Side-chain swaps in a minibinder against a bacteriocin immunity protein

A protein surface that mixes charged and hydrophobic side chains asks two things of a partner: the nonpolar groups need covering, while any polar group stripped of water needs a new hydrogen bond. The largely helical site studied here, on a bacteriocin immunity protein from Lactobacillaceae, posed this problem to an 88-residue minibinder. All structures and outcomes were computed, by predicting each complex and assessing its interface, and none was measured.

Target sequence: MSTQSQITQTQVLDAISRAALMLERQDAAQSGLQLLLNEFRRSLLQTSGQAATTVLYHGKIKSYLLQHPSNYPDSVAALSSLLDHFVAAQ

Starting binder sequence: SEEDLSNLTLSDETVKAFRKKMLRILKKKVKKEGKNKDIYEEAKKVAKNPNGIEKFLSLLERFAEKNKDPVFNKELRKNVAFFKSLQQ

A model of the two together, with the target as the first chain:
Amino acid sequence: MSTQSQITQTQVLDAISRAALMLERQDAAQSGLQLLLNEFRRSLLQTSGQAATTVLYHGKIKSYLLQHPSNYPDSVAALSSLLDHFVAAQ
Amino acid sequence: SEEDLSNLTLSDETVKAFRKKMLRILKKKVKKEGKNKDIYEEAKKVAKNPNGIEKFLSLLERFAEKNKDPVFNKELRKNVAFFKSLQQ
């Protein structure tokens, strides 16, 4: 029986990228999320405090999604779920 | 290619999602205008090959070169540029 693998920075970066790629820029809510995700990605690439950064942006993303409903692509829900699991394991 | 750069590259799942999005965009344009179906069909075939991303991107550019809608072409090229920026 194997233990559950921890969520890696590479997995988080890929999920951010996939979500950002799938957003519809014509939708104001989705365009704003793309900016937030680009900021998140840039911050992770520039920091040694990757876990703290991920926890911070998980909160920012959840707040954004609550305040800006839209028909987001499935990749956004996948990112949110990945970040939920990351935070729960901290 | 360097292993350090591959740690920052997109997964096969992400590349596949990008190809699906771009094919959906091309399909709608071809259905609306009835032009450049040959380029769309070739892109669809190339998209089935996991090693075909460079050819796929070249087909998107060829579509834009033949398509005379500057608004559509601007958005198509923005998607390609953003994808390429994530591969760096």
């Amino acid at each position: 029986m194997s233990t559950q693998s921890q969520i890696t920075q590479t997995q988080v970066l890929d999920a951010i990228s996939r979500a950002a790629l799938m957003l519809e820029r014509q939708d104001a809510a989705q365009s704003g999320l793309q900016l937030l995700l680009n900021e998140f990605r840039r911050s992770l690439l520039q920091t040694s405090g990757q876990a703290a950064t991920t926890v911070l942006y998980h909160g920012k993303i959840k707040s954004y999604l609550l305040q800006h409903p839209s028909n987001y692509p499935d990749s956004v829900a996948a990112l949110s779920s990945l970040l939920d699991h990351f935070v729960a394991a901290q | 290619s360097e292993e350090d750069l591959s740690n920052l590259t997109l997964s096969d799942e992400t590349v596949k999602a990008f190809r699906k999005k771009m094919l959906r965009i091309l399909k709608k344009k071809v259905k609306k205008e009835g032009k450049n179906k040959d380029i769309y069909e070739e892109a669809k075939k190339v998209a089935k090959n996991p090693n075909g991303i460079e050819k796929f991107l070249s087909l998107l550019e060829r579509f834009a070169e033949k398509n005379k809608d500057p608004v559509f072409n601007k958005e198509l090229r923005k998607n390609v540029a953003f994808f390429k920026s994530l591969q760096q």

Each candidate was compared with the baseline, the best design up to that point. The first carried leucine in place of the binder's Glu75 and proline in place of Leu86, and was predicted to bind far worse. In the binder's fourth helix, Glu75 had formed a salt bridge with target Arg25, while Leu86 had rested against target Ser17, Leu21 and Arg41. The variant could not be placed reliably on the target. Loss of the charge, disruption of the helix by proline, or both may have been responsible.

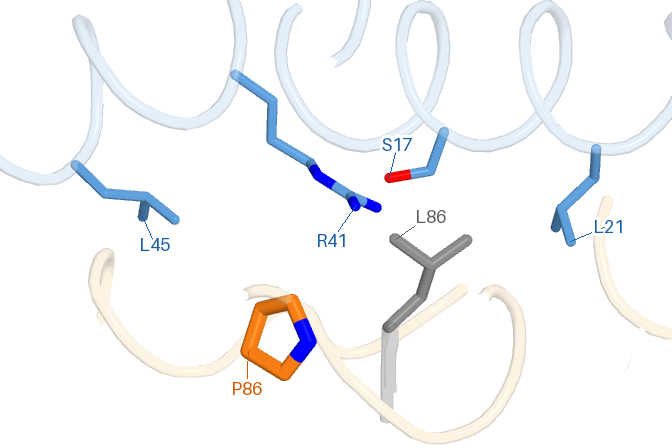
Proline in place of binder Leu86, with the old side chain gray, the new one orange and target Ser17, Leu21, Arg41 and Leu45 blue. These views use one predicted model apiece and draw its polar contacts as dashes; a bond that most other predictions lack is treated as absent in the text.

With phenylalanine in place of binder Ser11 and tyrosine in place of Lys78, predicted affinity fell sharply. Ser11, in the loop before the first helix, had hydrogen-bonded to target Asp14 through backbone and side chain; phenylalanine merely lay against target Gln11 and Asp14. Tyrosine, in the fourth helix, made fuller contact with target Arg25 than lysine had, apparently without offsetting the lost bonds.

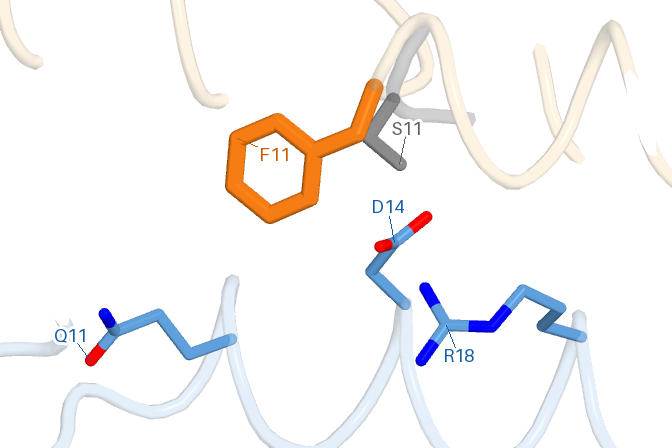
Phenylalanine in place of binder Ser11, beside target Gln11, Asp14 and Arg18.

Phenylalanine in place of binder Leu10 scored below the baseline. This loop leucine had only grazed target Asp14, Ser17 and Leu21, whereas the ring settled against the latter two. The contacts did not explain the decline.

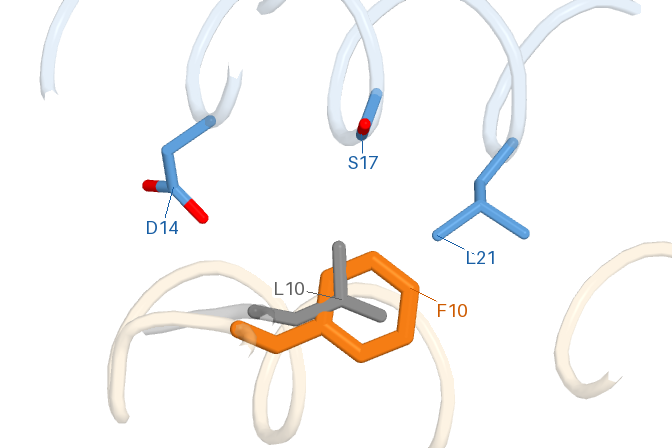
Phenylalanine in place of binder Leu10, near target Asp14, Ser17 and Leu21.

Tyrosine in place of binder Ser11, together with histidine in place of Thr14, had a strongly negative predicted effect. Thr14, in the first helix, had hydrogen-bonded to target Asp14 and Arg18, alongside the serine's bonds to Asp14. No dependable binding arrangement emerged, suggesting that these larger polar side chains could not reproduce the geometry of the small ones.

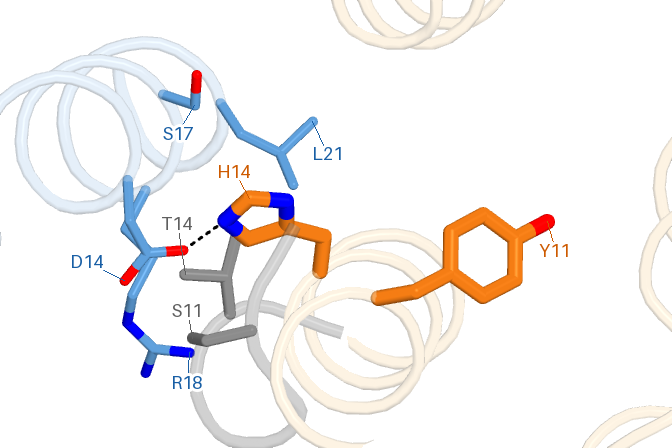
Tyrosine and histidine in place of binder Ser11 and Thr14, with target Asp14, Ser17, Arg18 and Leu21.

Tryptophan in place of binder Thr14, as a lone swap, was predicted to bind far worse. The threonine hydroxyl serving target Asp14 and Arg18 was gone, and the binder's position became uncertain. The indole was probably too bulky for this polar spot.

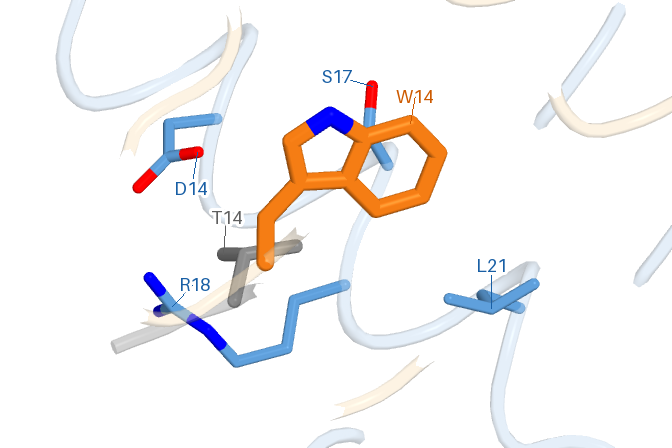
Tryptophan in place of binder Thr14, among target Asp14, Ser17, Arg18 and Leu21.

Alanine in place of binder Ser11 greatly decreased predicted affinity, and the complex could not be modelled with confidence. Alanine is serine without its hydroxyl, so crowding was an unlikely cause. The result pointed to the side-chain hydrogen bond with target Asp14.

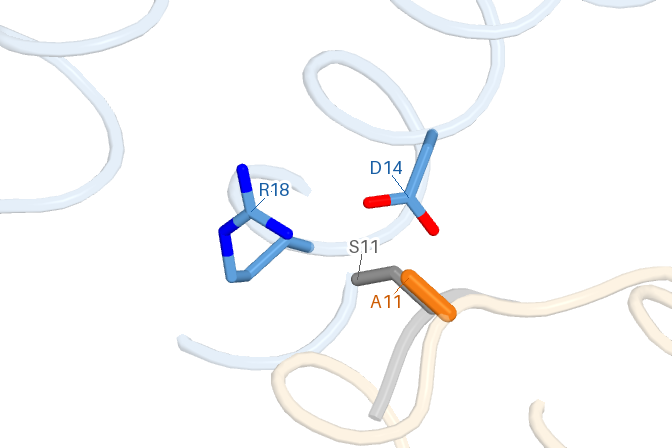
Alanine in place of binder Ser11, beside target Asp14 and Arg18.

Methionine in place of binder Glu13 left predicted affinity about the same, and the swap was not kept. This first-helix position lost its salt bridge to target Arg18 but still lay against that residue. Elsewhere, binder Glu2 gained contact with target Gln50, and binder Glu3 gained hydrogen bonds to target Thr10. Either the salt bridge mattered little or these gains compensated.

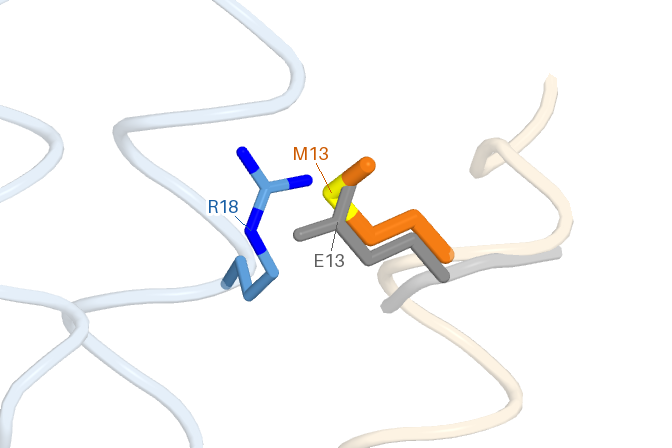
Methionine in place of binder Glu13, next to target Arg18.

A candidate with arginine in place of binder Thr14 scored far below the baseline and had no well-defined placement. Arginine could in principle pair with target Asp14, but its length, and a positive charge near target Arg18, probably made it a poor substitute for the compact threonine.

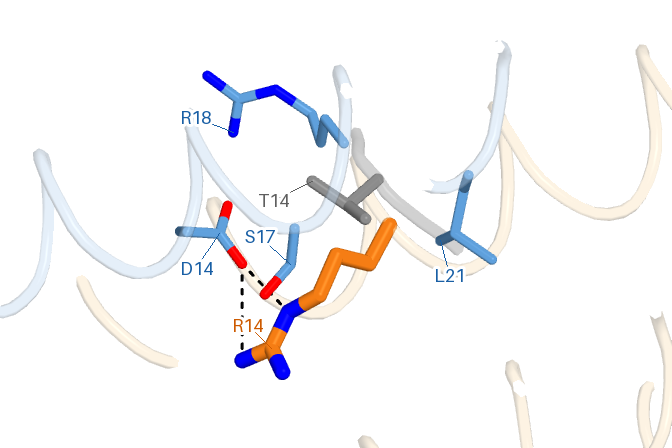
Arginine in place of binder Thr14, with target Asp14, Ser17, Arg18 and Leu21.

For leucine in place of binder Ser11 and histidine in place of Asn79, the predicted effect was strongly negative. Leucine had no hydroxyl to offer target Asp14, while Asn79, in the fourth helix, had only brushed target Leu21 and Arg25. The model was too uncertain to show new contacts. Losing the serine could have sufficed, although the histidine's share was unresolved.

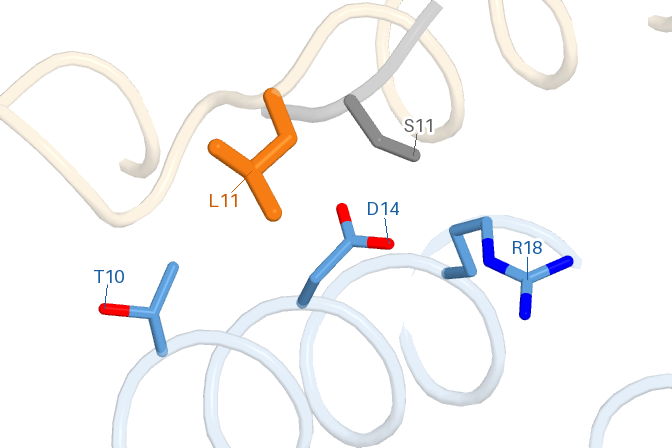
Leucine in place of binder Ser11, near target Thr10, Asp14 and Arg18.

Alanine in place of binder Phe18 was combined with tyrosine in place of Lys21, and predicted affinity fell steeply. In the first helix, Lys21 had hydrogen-bonded to the backbone of target Leu21 and Leu23 and leaned on Met22, while Phe18 had lightly touched target Leu21 and Met22. No trustworthy complex resulted. Tyrosine may have lacked the lysine's flexible reach, or removing the phenylalanine ring may have loosened the binder's own packing.

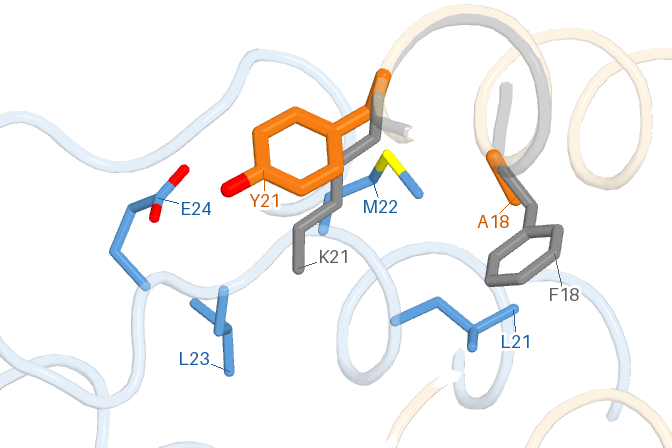
Alanine and tyrosine in place of binder Phe18 and Lys21, laid onto the earlier design's pose beside target Leu21, Met22, Leu23 and Glu24.

With aspartate in place of binder Glu75 and leucine in place of Phe82, the design was predicted to bind better. The shorter acid preserved the salt bridge to target Arg25, and binder Asn79 gained a hydrogen bond to the same arginine. Phe82 had spread across target Ala20, Leu21, Gln34 and Asn38, whereas leucine met only Leu21. Smaller side chains may have let the fourth helix seat more comfortably, though neither swap could be credited alone. Both entered the new baseline.

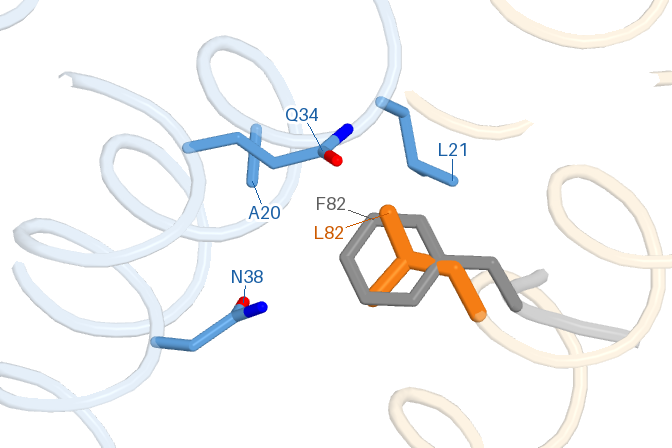
Leucine in place of binder Phe82, facing target Ala20, Leu21, Gln34 and Asn38.

Threonine in place of binder Ala17, with phenylalanine in place of Leu82, scored far below this baseline. Threonine touched target Met22 from the first helix, as alanine had, and the restored ring recovered its contacts with target Ala20, Gln34 and Asn38. Wider contact was therefore no guarantee of improvement. The ring may have fitted poorly, but threonine, which favors helices less than alanine does, could also have contributed.

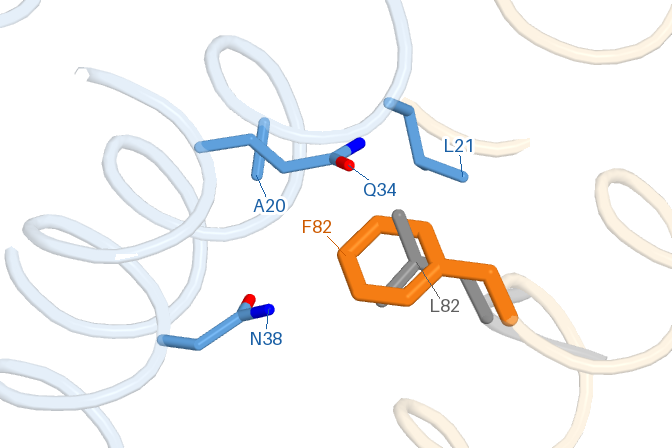
Phenylalanine in place of binder Leu82, facing target Ala20, Leu21, Gln34 and Asn38.

Proline in place of binder Ser11 produced a large fall in predicted affinity. Having neither a hydroxyl nor a backbone amide hydrogen, proline touched target Asp14 without bonding to it. The disturbance also spread: binder Thr14 lost its hydrogen bonds to target Asp14 and Arg18, binder Asn79 lost its bond to target Arg25, and binder Lys78 came close to that like-charged arginine.

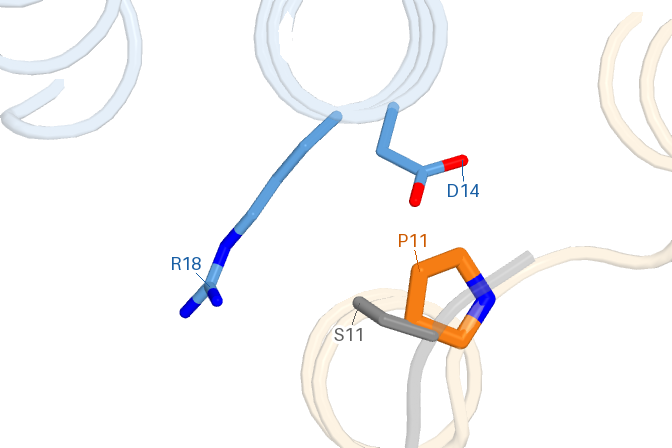
Proline in place of binder Ser11, beside target Asp14 and Arg18.

Phenylalanine in place of binder Leu8 increased predicted affinity. The loop leucine had made no consistent contact, but the ring lay against target Thr10, Leu13 and Asp14. Binder Glu2 also gained contact with target Gly49 and Gln50, including a hydrogen bond to the backbone of the latter. The broader hydrophobic group plausibly anchored the binder's amino-terminal loop, and the swap joined the baseline.

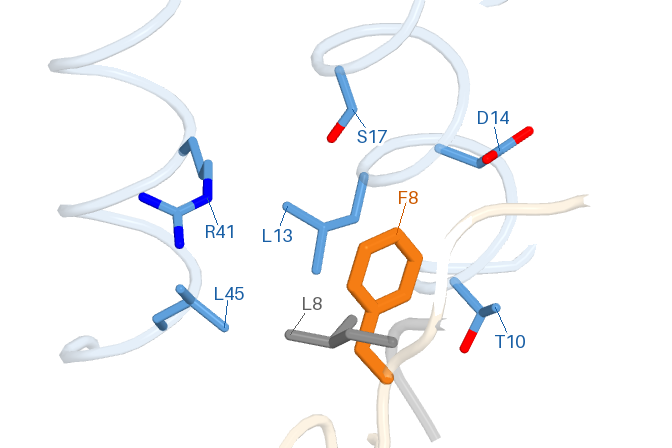
Phenylalanine in place of binder Leu8, with target Thr10, Leu13, Asp14, Ser17, Arg41 and Leu45.

Aspartate in place of binder Glu13 had a roughly neutral predicted effect and was not retained. The shorter side chain gave up the salt bridge and scarcely reached target Arg18. Together with the methionine result, this suggested that the ion pair contributed little.

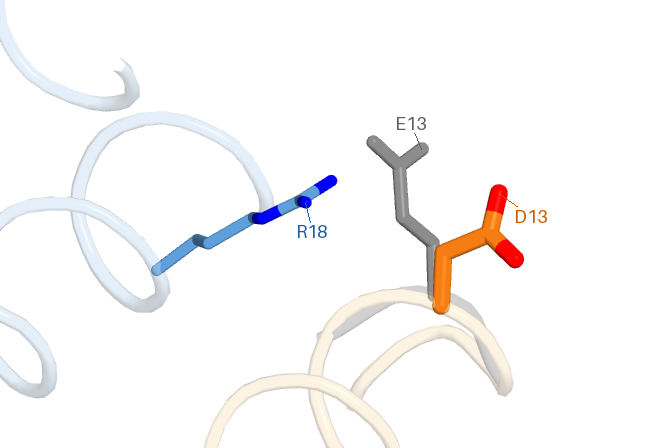
Aspartate in place of binder Glu13, next to target Arg18.

Phenylalanine in place of binder Leu10, now in the updated baseline, scored about level with it and was not adopted. Slight contact with target Asp14 and Ser17 gave way to packing against Ser17 and Leu21. The same swap had earlier been unfavorable, so its effect seemed to depend on the surrounding sequence.

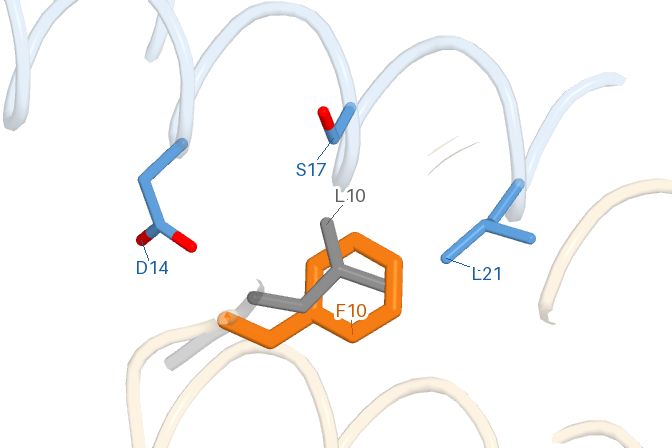
Phenylalanine in place of binder Leu10, alongside target Asp14, Ser17 and Leu21.

With serine in place of binder Glu3, predicted affinity was essentially unchanged, and the baseline stood. The loop glutamate had touched target Thr8 and Gln9 and hydrogen-bonded to Gln9 and Thr10. Serine kept only the packing against target Gln9 and a bond from its own backbone to target Gln50, while binder Glu2 lost contact with target Gly49. Water may have readily replaced the lost polar interactions.

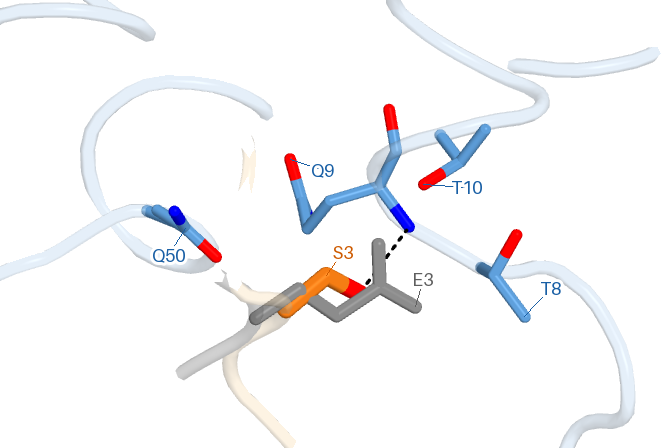
Serine in place of binder Glu3, near target Thr8, Gln9, Thr10 and Gln50.

Arginine in place of binder Glu2, paired with phenylalanine in place of Thr14, was predicted to bind far worse. Glu2 had engaged target Gly49 and Gln50, and Thr14 had bonded to target Asp14 and Arg18, but the variant found no reliable position. This matched the other large replacements of Thr14, although the charge reversal may have added to the loss.

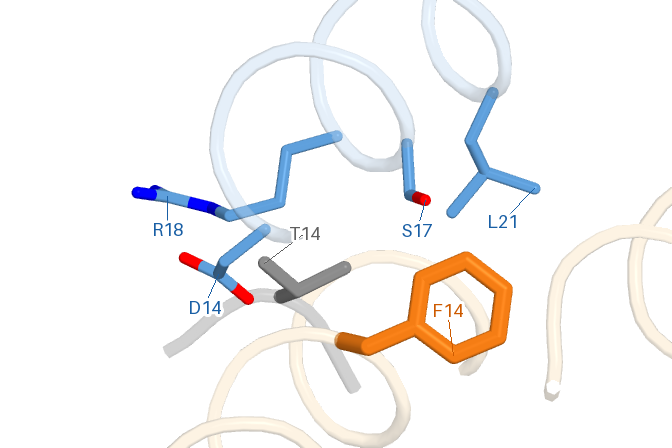
Phenylalanine in place of binder Thr14, among target Asp14, Ser17, Arg18 and Leu21.

The best design of the series carried phenylalanine in place of Leu8, aspartate in place of Glu75 and leucine in place of Phe82. It was predicted to bind far better than the start, with a confidently modelled interface.

Final binder sequence: SEEDLSNFTLSDETVKAFRKKMLRILKKKVKKEGKNKDIYEEAKKVAKNPNGIEKFLSLLERFAEKNKDPVFNKDLRKNVALFKSLQQ

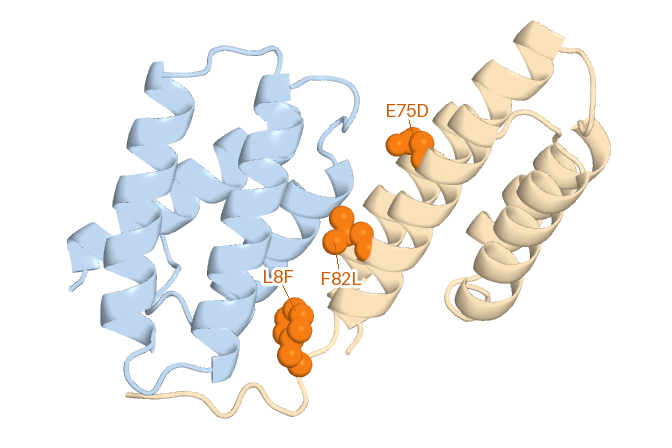
The whole final complex, with the target pale blue, the binder pale orange and the side chains that differ from the start as orange spheres.

Overall, the predictions favored small hydroxyl-bearing residues at binder positions 11 and 14, with serine bonding to target Asp14 and threonine to both Asp14 and Arg18. Around this polar center they favored hydrophobic cover, notably an aromatic ring at binder position 8 against target Thr10 and Leu13. Binder Phe18, Leu82, Phe83 and Leu86 surrounded target Leu21, and leucine at position 82 was preferred in combination with aspartate at 75, which joined Asn79 in holding target Arg25. Binder Lys21 supplied hydrogen bonds to the target backbone, though its importance was never isolated.

Binder positions 3 and 13 tolerated the swaps tried, and a ring at position 10 brought no predicted benefit. The predictions argued most clearly against removing the hydroxyl of binder Ser11 or putting a bulky residue in place of Thr14 and, less conclusively, against proline in the fourth helix or phenylalanine at position 82.